# Mutating a minibinder against a CULT domain-containing protein

The target is a CULT domain-containing protein from Spiruromorpha.

Target sequence, possibly a single domain: MYLLWLMSCAALTIPAGSVALLCRNCGHDIVKGSALTNEKSVKAIRSYNMTILGRNQLVQVFENAVPEKFDVITASTAELRLAGKSYLADTWWPNYEWTVCVCPSCGFHLGWYFQSGNIQAKMHKSFVGLVLDYLISEEYVDLLTWVP

Starting binder: MDDERYKMSEKTKKKFLKWLEESGFSEFDPSEKEKLLKLIKEAFEGKMSLEELKKLIKEEFGRLAQAYGMFFSDVFEFIRELAEE

Backbone model:
Amino acid sequence: MYLLWLMSCAALTIPAGSVALLCRNCGHDIVKGSALTNEKSVKAIRSYNMTILGRNQLVQVFENAVPEKFDVITASTAELRLAGKSYLADTWWPNYEWTVCVCPSCGFHLGWYFQSGNIQAKMHKSFVGLVLDYLISEEYVDLLTWVP
Amino acid sequence: MDDERYKMSEKTKKKFLKWLEESGFSEFDPSEKEKLLKLIKEAFEGKMSLEELKKLIKEEFGRLAQAYGMFFSDVFEFIRELAEE
């Protein structure tokens, strides 16, 4: 009897729930698209919009004192490890202290955690600044494995 | 020459280097931290220009220099002030 005929080749499908940016160094899930935000800074030397995980995101460019330039996106939360102390020195968001953030799996530097210290006002805020070039979209990883 | 100014300057330099050692480099392994502090100390002593220090930090510490670049603003400002004396 022909019970084996029902095994049709599944079409290549984009995985359900492919909504994260990953650590470019190790592939660890870092941030979901739903957590991406647009925290404006007057310190950005320039900015542009980019579609990231189907969302229109503000990308802001900053330069540190070394110098080195970073294209930064922001998020309300991400899967990161805080590395060391917080600092105010040359912060890119005035009145926010920054703490280096690394991938929790491989320790690769991915960005900074910013927090305001004003807990008595309604404006106790925190967010993460992520270096765009240090991330890769889960969507592109799946598409890149598709080779005819 | 003002002896009191020299004493306060040296004390301030040592205090800043101690603060930097305790605060600024918790993610460096011990050999990287020692190397970085040596370079900064040489610049404070006038044995290295600020521009040479920036170049060496960028070339030798890559990702760590990138991660802590905002922190180095205070270091570079202090070195610049010492050079003006």

All structures and outcomes here are computed, so each verdict reflects a predicted interface rather than a measured affinity.

## Step 1

Do Gln66 to Lys and Ser73 to Thr, both in helix 4, make this a better binder?

Prediction: Yes, a far better one. Lys66 stays against target Glu68 and Phe70 but gives up hydrogen bonds to target Asn64 and Tyr134, while binder Lys58 loses its salt bridge to Glu68. Thr73 adds a hydrogen bond to target Asp90. That bond, or the new positive charge beside Glu68, may outweigh the losses. This variant becomes the baseline.

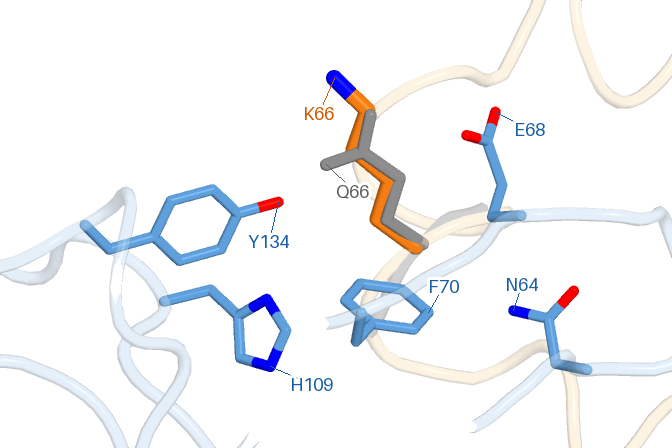
Gln66 to Lys beside target Asn64, Glu68, Phe70 and Tyr134, with the old side chain gray, the new one orange and target residues blue. The close-ups each come from a single predicted structure, whose polar contacts are dashed; some don't hold up in repeat predictions, and the text doesn't count them.

## Step 2

With Gly24 to Ala and Asp74 to Ala, does the binder retain, exceed or fall short of baseline binding?

Prediction: It falls short. In a binder loop, Ala24 and Glu27 settle against target Tyr87, while Ala74 in helix 4 forms a backbone hydrogen bond to target Asp90. Losses elsewhere may cost more: binder Phe71 leaves Tyr87, and contacts with target Asn64 and Glu68 disappear. The pair is dropped.

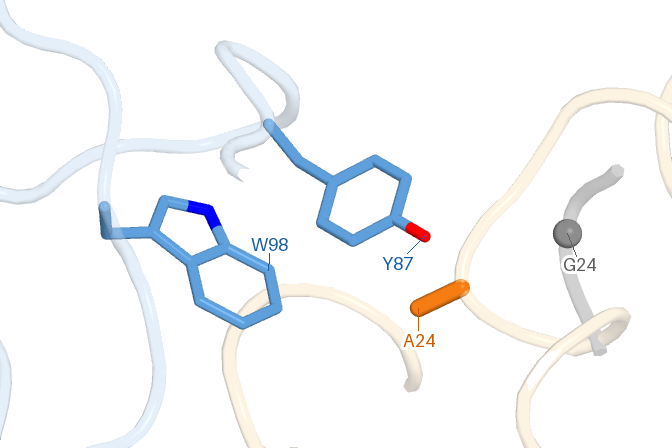
Gly24 to Ala near target Tyr87 and Trp98, with the old binder overlaid on the new pose.

## Step 3

Would Ala67 to Glu and Met70 to Tyr make the binder better?

Prediction: Probably not; it looks far worse. No reliable binding arrangement emerges. In the baseline's helix 4, Ala67 fits against target Val100 and His109, and flexible Met70 lies among target Trp92, Trp98 and Trp112. A carboxylate or a rigid ring may fit poorly in this largely nonpolar site. Neither is kept.

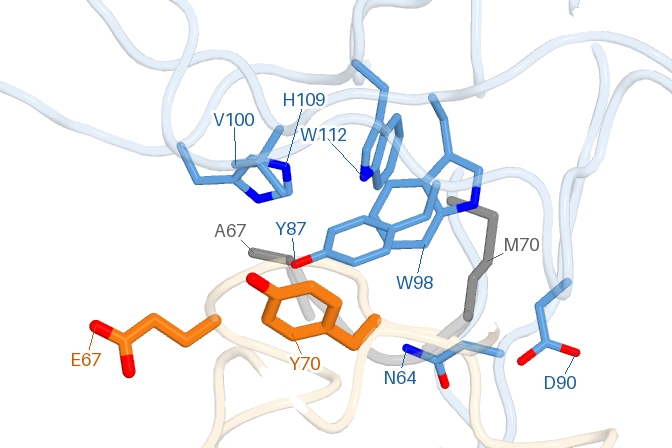
Ala67 to Glu and Met70 to Tyr, with target residues including Trp98, Val100, His109 and Trp112.

## Step 4

How do the binder mutations Gly24 to Ala and Glu77 to Arg change binding?

Prediction: They boost it. Ala24 again rests its methyl group on target Tyr87, and binder Glu27 hydrogen-bonds to that tyrosine and the target's Lys85 backbone. Position 77 in helix 4, previously without a steady partner, now grazes target Asp90.

Step 2 shares Ala24, so the accompanying mutation makes the difference. Positive charge near Asp90 plausibly helps. Both mutations join the baseline.

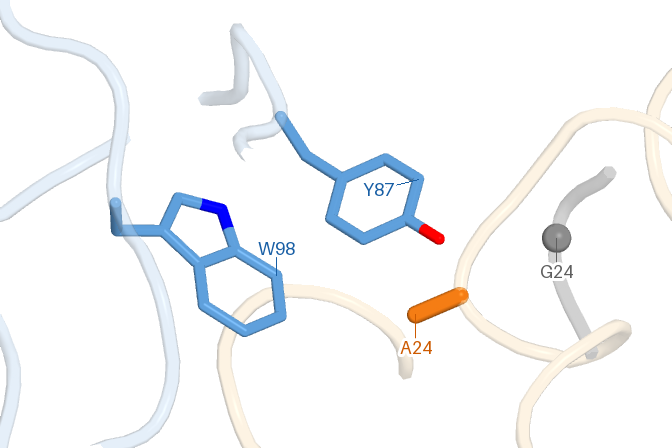
Gly24 to Ala beside target Tyr87 and Trp98, with the earlier binder superimposed on the new pose.

## Step 5

Do Ile57 to Leu and Ala67 to Ser compromise the binder's recognition of the target?

Prediction: Yes, recognition is compromised. Leu57 in helix 3 loses isoleucine's faint contact with target Val66. Ser67 keeps alanine's contacts with target Val100, His109 and Trp112, and others form elsewhere, so the contacts offer no clear cause. A hydroxyl may be costly to bury beside Val100. The baseline stands.

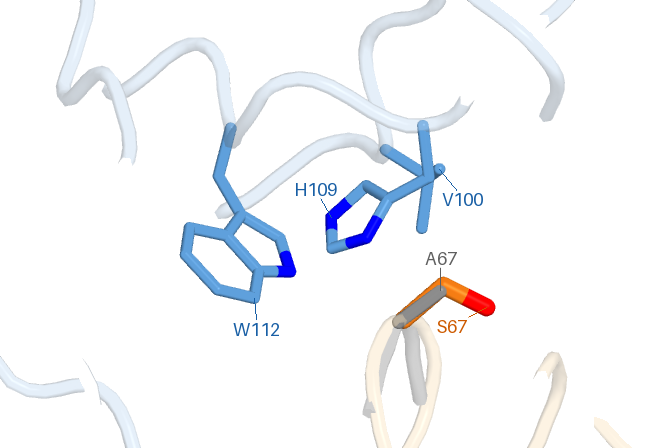
Ala67 to Ser among target Val100, His109 and Trp112.

## Step 6

What is the expected outcome of Glu22 to Lys, Lys54 to Arg and Phe72 to Tyr in the binder?

Prediction: Probably greatly diminished binding. The contacts do not explain it. Position 22 in helix 1 still skims target Tyr87, Arg54 in helix 3 gains a hydrogen bond to the target's Ala65 backbone, and the ring at 72 in helix 4 still meets target Val66. All three are discarded.

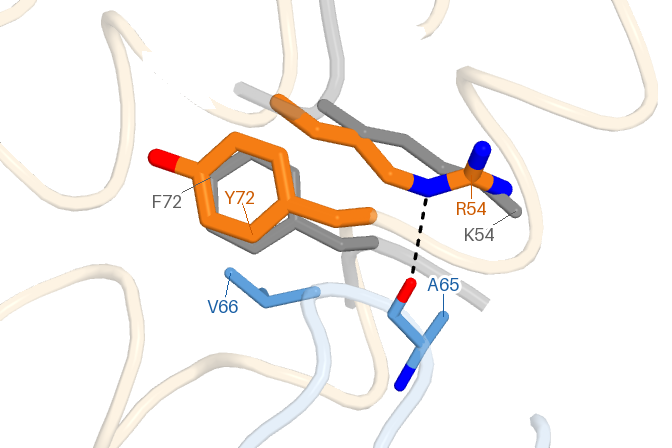
Lys54 to Arg and Phe72 to Tyr beside target Ala65 and Val66.

## Step 7

Do Ser23 to Asn, Lys54 to Leu and Lys66 to Arg make this a better binder?

Prediction: No, a far worse one. Its placement on the target becomes uncertain. In the baseline, Ser23 and Lys54 make only glancing contacts, whereas Lys66 lies against target Glu68 and Phe70. Arginine's broader tip might fit badly there despite keeping the charge, but no mutation is tested alone. None is kept.

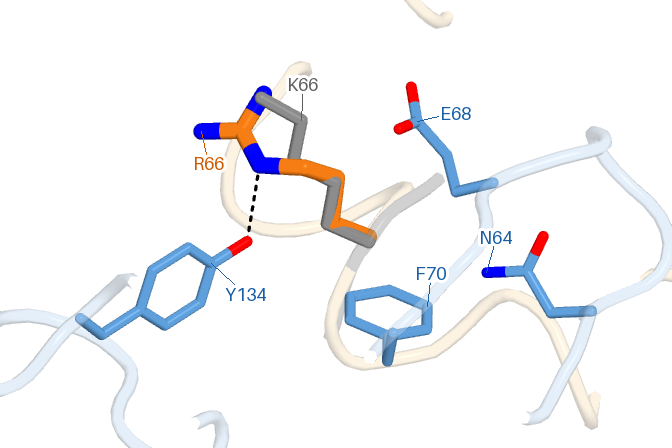
Lys66 to Arg near target Asn64, Glu68, Phe70 and Tyr134.

## Step 8

Does a binder with Glu27 to Asp and Thr73 to Asp retain, exceed or fall short of baseline binding?

Prediction: It falls short. The shorter Asp27 preserves the hydrogen bonds to target Lys85 and Tyr87 but loses contact with target Gly84. Asp73 engages target Asn64, Ala65 and Thr91, where threonine only brushes Ala65. Reduced reach in the loop, or the cost of partly burying a charge, may offset those gains. The baseline is unchanged.

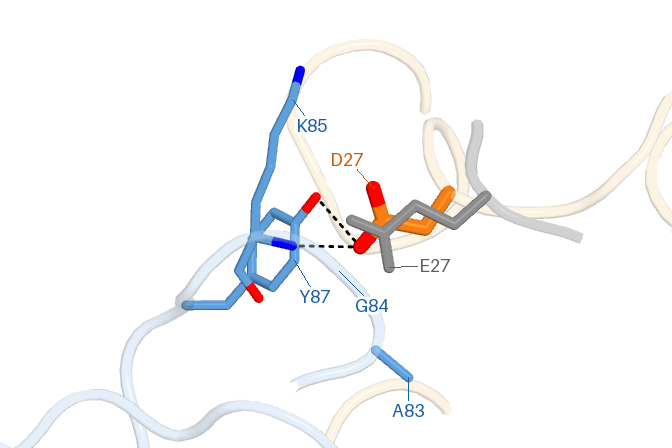
Glu27 to Asp alongside target Ala83, Gly84, Lys85 and Tyr87.

## Step 9

Would Glu22 to Asp and Ala67 to Glu improve the binder?

Prediction: Probably not; it looks much worse. As in step 3, which also contains Glu67, no dependable complex is modelled. Since binder position 22 is peripheral, the likelier cause is a long, charged side chain in alanine's place against target Val100 and His109. Both are dropped.

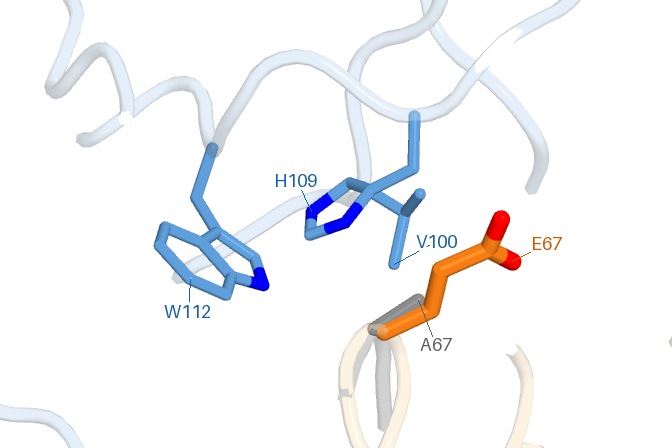
Ala67 to Glu with target Val100, His109 and Trp112.

## Step 10

How do Glu27 to Thr, Lys54 to Arg and Asp74 to Gly change the binder's hold on the target?

Prediction: They erode it. Thr27 loses glutamate's hydrogen bonds to target Lys85 and Tyr87, probably because it is too short. Arg54 gains contacts with target Ala65 and Val66. Gly74 hardly reaches the target and may also loosen helix 4. None is carried forward.

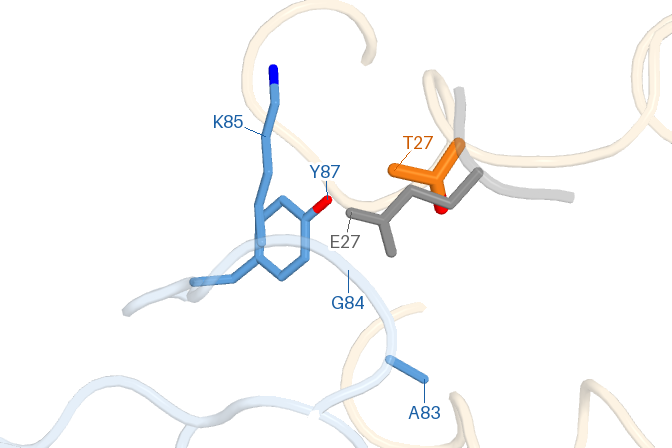
Glu27 to Thr near target Gly84, Lys85 and Tyr87.

## Step 11

Do the binder mutations Glu27 to Gln and Tyr68 to Leu compromise recognition?

Prediction: Yes, severely. The binder cannot be placed with confidence, so only the old contacts offer clues. Tyr68 in helix 4 lies against target Trp98 and Val100, where leucine may not replace a broad aromatic face. Gln27 removes the charge from a hydrogen-bond partner of target Lys85 and Tyr87. Either could matter, and the baseline stays.

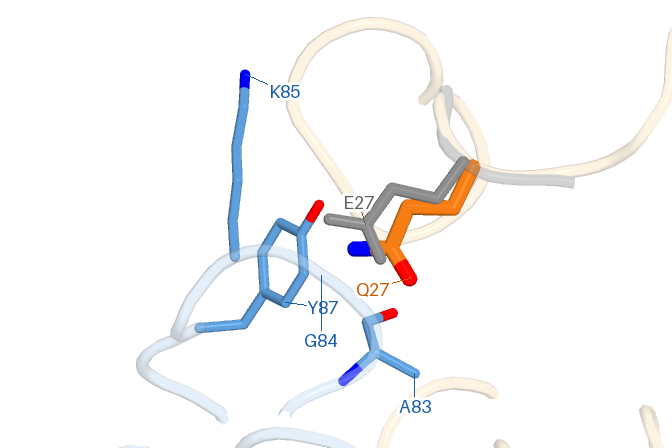
Glu27 to Gln by target Gly84, Lys85 and Tyr87, with the variant overlaid on the earlier pose.

## Step 12

What is the expected outcome of Thr73 to Ser and Arg77 to Lys in the binder?

Prediction: Probably unchanged binding. Ser73 grazes target Ala65 as threonine does, and Lys77 turns a faint contact with target Asp90 into a salt bridge. Both swaps conserve side-chain chemistry. The tolerated return to serine hints that Lys66 matters more in step 1, although Lys77 could be masking a loss. Neither is adopted.

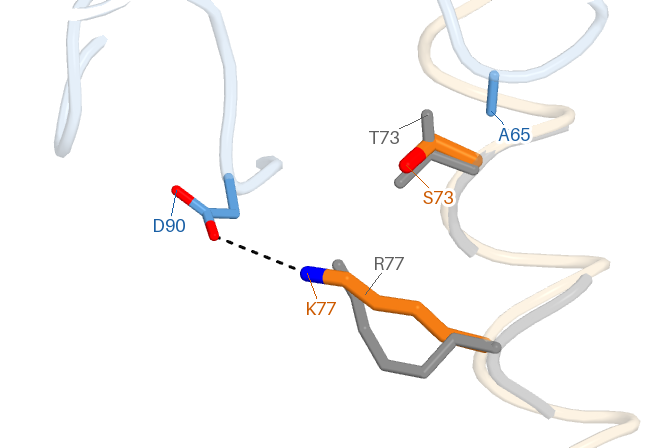
Thr73 to Ser and Arg77 to Lys with target Ala65 and Asp90.

## Step 13

Do Lys54 to Phe and Phe76 to Leu make this a better binder?

Prediction: No, a much worse one. There is no trustworthy complex to inspect. Baseline Phe76 in helix 4 covers target Ala65 and Val66, which Lys54 touches lightly. Removing one ring and adding another may spoil the fit around this nonpolar patch. The pair is set aside.

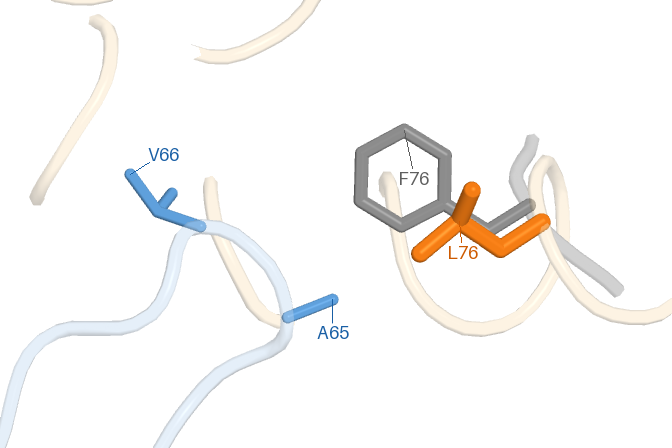
Phe76 to Leu beside target Ala65 and Val66.

## Step 14

With Ala24 to Leu and Asp74 to Glu, does the binder retain, exceed or fall short of baseline binding?

Prediction: It falls short. Although larger, Leu24 makes less contact with target Tyr87, and binder Glu27 loses its hydrogen bonds to target Lys85 and Tyr87. This suggests that extra bulk displaces the loop. Glu74, like aspartate, only skims target Ala89. The baseline holds.

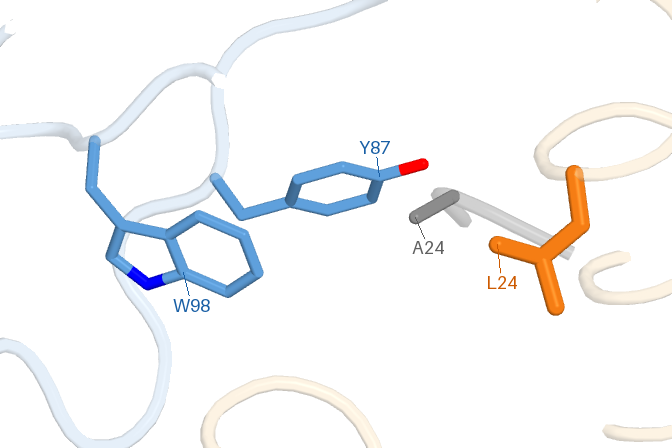
Ala24 to Leu near target Tyr87 and Trp98.

## Step 15

Would Glu45 to Asp and Ala65 to Ser make the binder better?

Prediction: Probably not; it looks unchanged. Position 45 in helix 2 has no lasting target contact either way. Ser65 in helix 4 keeps contacts with target Asn64 and Val66 and adds a hydrogen bond to target Glu68, perhaps merely replacing one to water. Neither is kept.

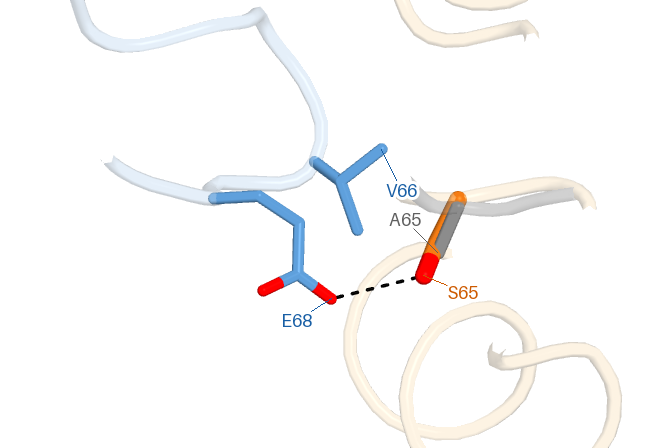
Binder Ala65 to Ser beside target Val66 and Glu68.

## Step 16

How do the binder mutations Lys41 to Asn, Gly69 to Ser and Asp74 to Ala change binding?

Prediction: They boost it. Where glycine scarcely reaches target Asn64, Ser69 in helix 4 hydrogen-bonds to it and also meets target Trp92. Ala74 rests against target Asp90, possibly relieving repulsion between acids, though step 2 shows that this mutation does not guarantee a gain. Position 41 in helix 2 stays off the interface. The credit cannot be divided, and all three enter the baseline.

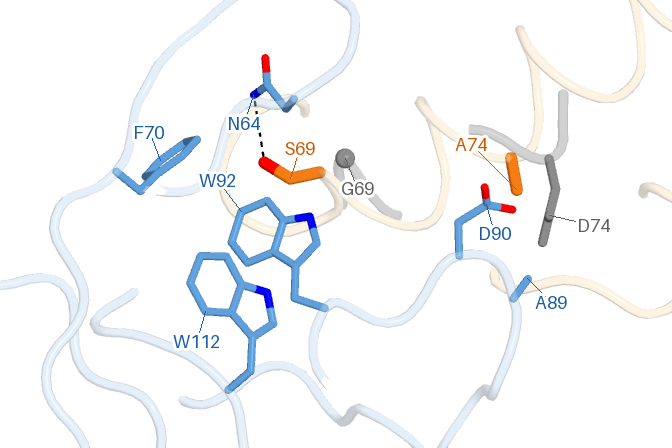
Gly69 to Ser and Asp74 to Ala, with target residues including Asn64, Ala89, Asp90 and Trp92.

## Step 17

Do Ala65 to Ser and Phe76 to Ile in the binder compromise recognition?

Prediction: No, recognition is essentially unaffected. Ser65 again hydrogen-bonds to target Glu68, and Ile76 takes over phenylalanine's contact with target Ala65, while other contacts come and go. A ring at binder position 76 therefore seems dispensable here, despite step 13. The baseline remains.

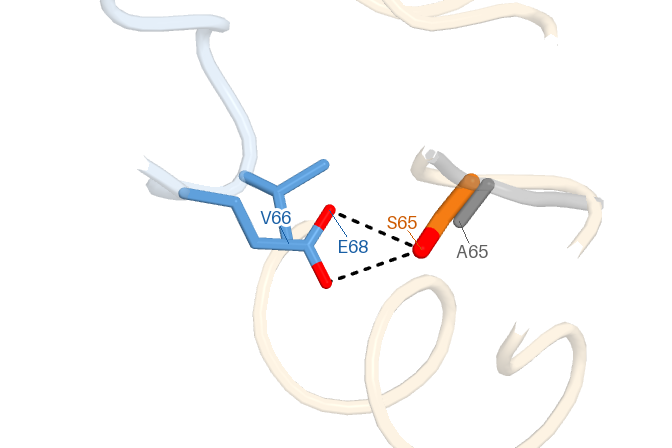
Binder Ala65 to Ser with target Val66 and Glu68.

## The resulting design

The best design comes from step 16 and is predicted to bind far better than the start. It carries Gly24 to Ala, Lys41 to Asn, Gln66 to Lys, Gly69 to Ser, Ser73 to Thr, Asp74 to Ala and Glu77 to Arg.

Final sequence: MDDERYKMSEKTKKKFLKWLEESAFSEFDPSEKEKLLKLINEAFEGKMSLEELKKLIKEEFGRLAKAYSMFFTAVFRFIRELAEE

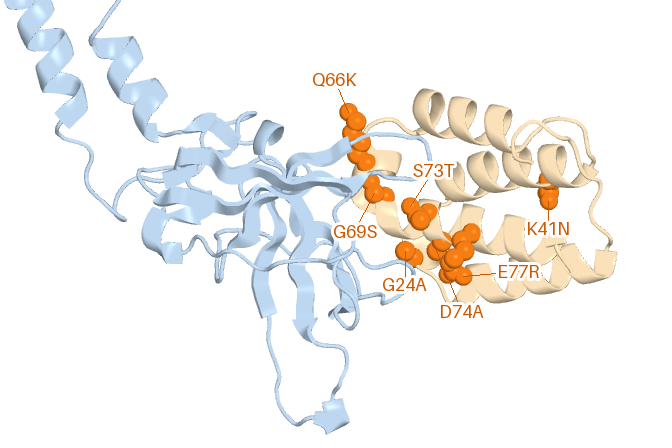
The whole final complex, with the target pale blue, the binder pale orange and side chains that differ from the start as orange spheres.

## What this target wants

The predictions favor a nonpolar core on binder helix 4: small Ala67 against target Val100 and His109, aromatic Tyr68 and Phe71 on target Trp98, and flexible Met70 among the target's tryptophans. Around it, they favor Lys66 beside target Glu68 and Ser69 bonded to target Asn64. Near target Asp90, they accept a small hydroxyl side chain at binder position 73, alanine at 74 (alongside Ser69) and either arginine or lysine at 77.

At the edges, binder Ile57, Lys58 and a hydrophobic residue at 76 cover target Ala65 and Val66. Compact Ala24 and long, acidic Glu27 hold the binder's loop against target Tyr87.

Because mutations come in groups, individual penalties are inferred. Still, the predictions argue against polar or charged residues at binder position 67, bulk at 24, and replacing Glu27, Tyr68 or Met70. Every variant that changes binder Lys54 also fares worse, even when it gains a hydrogen bond.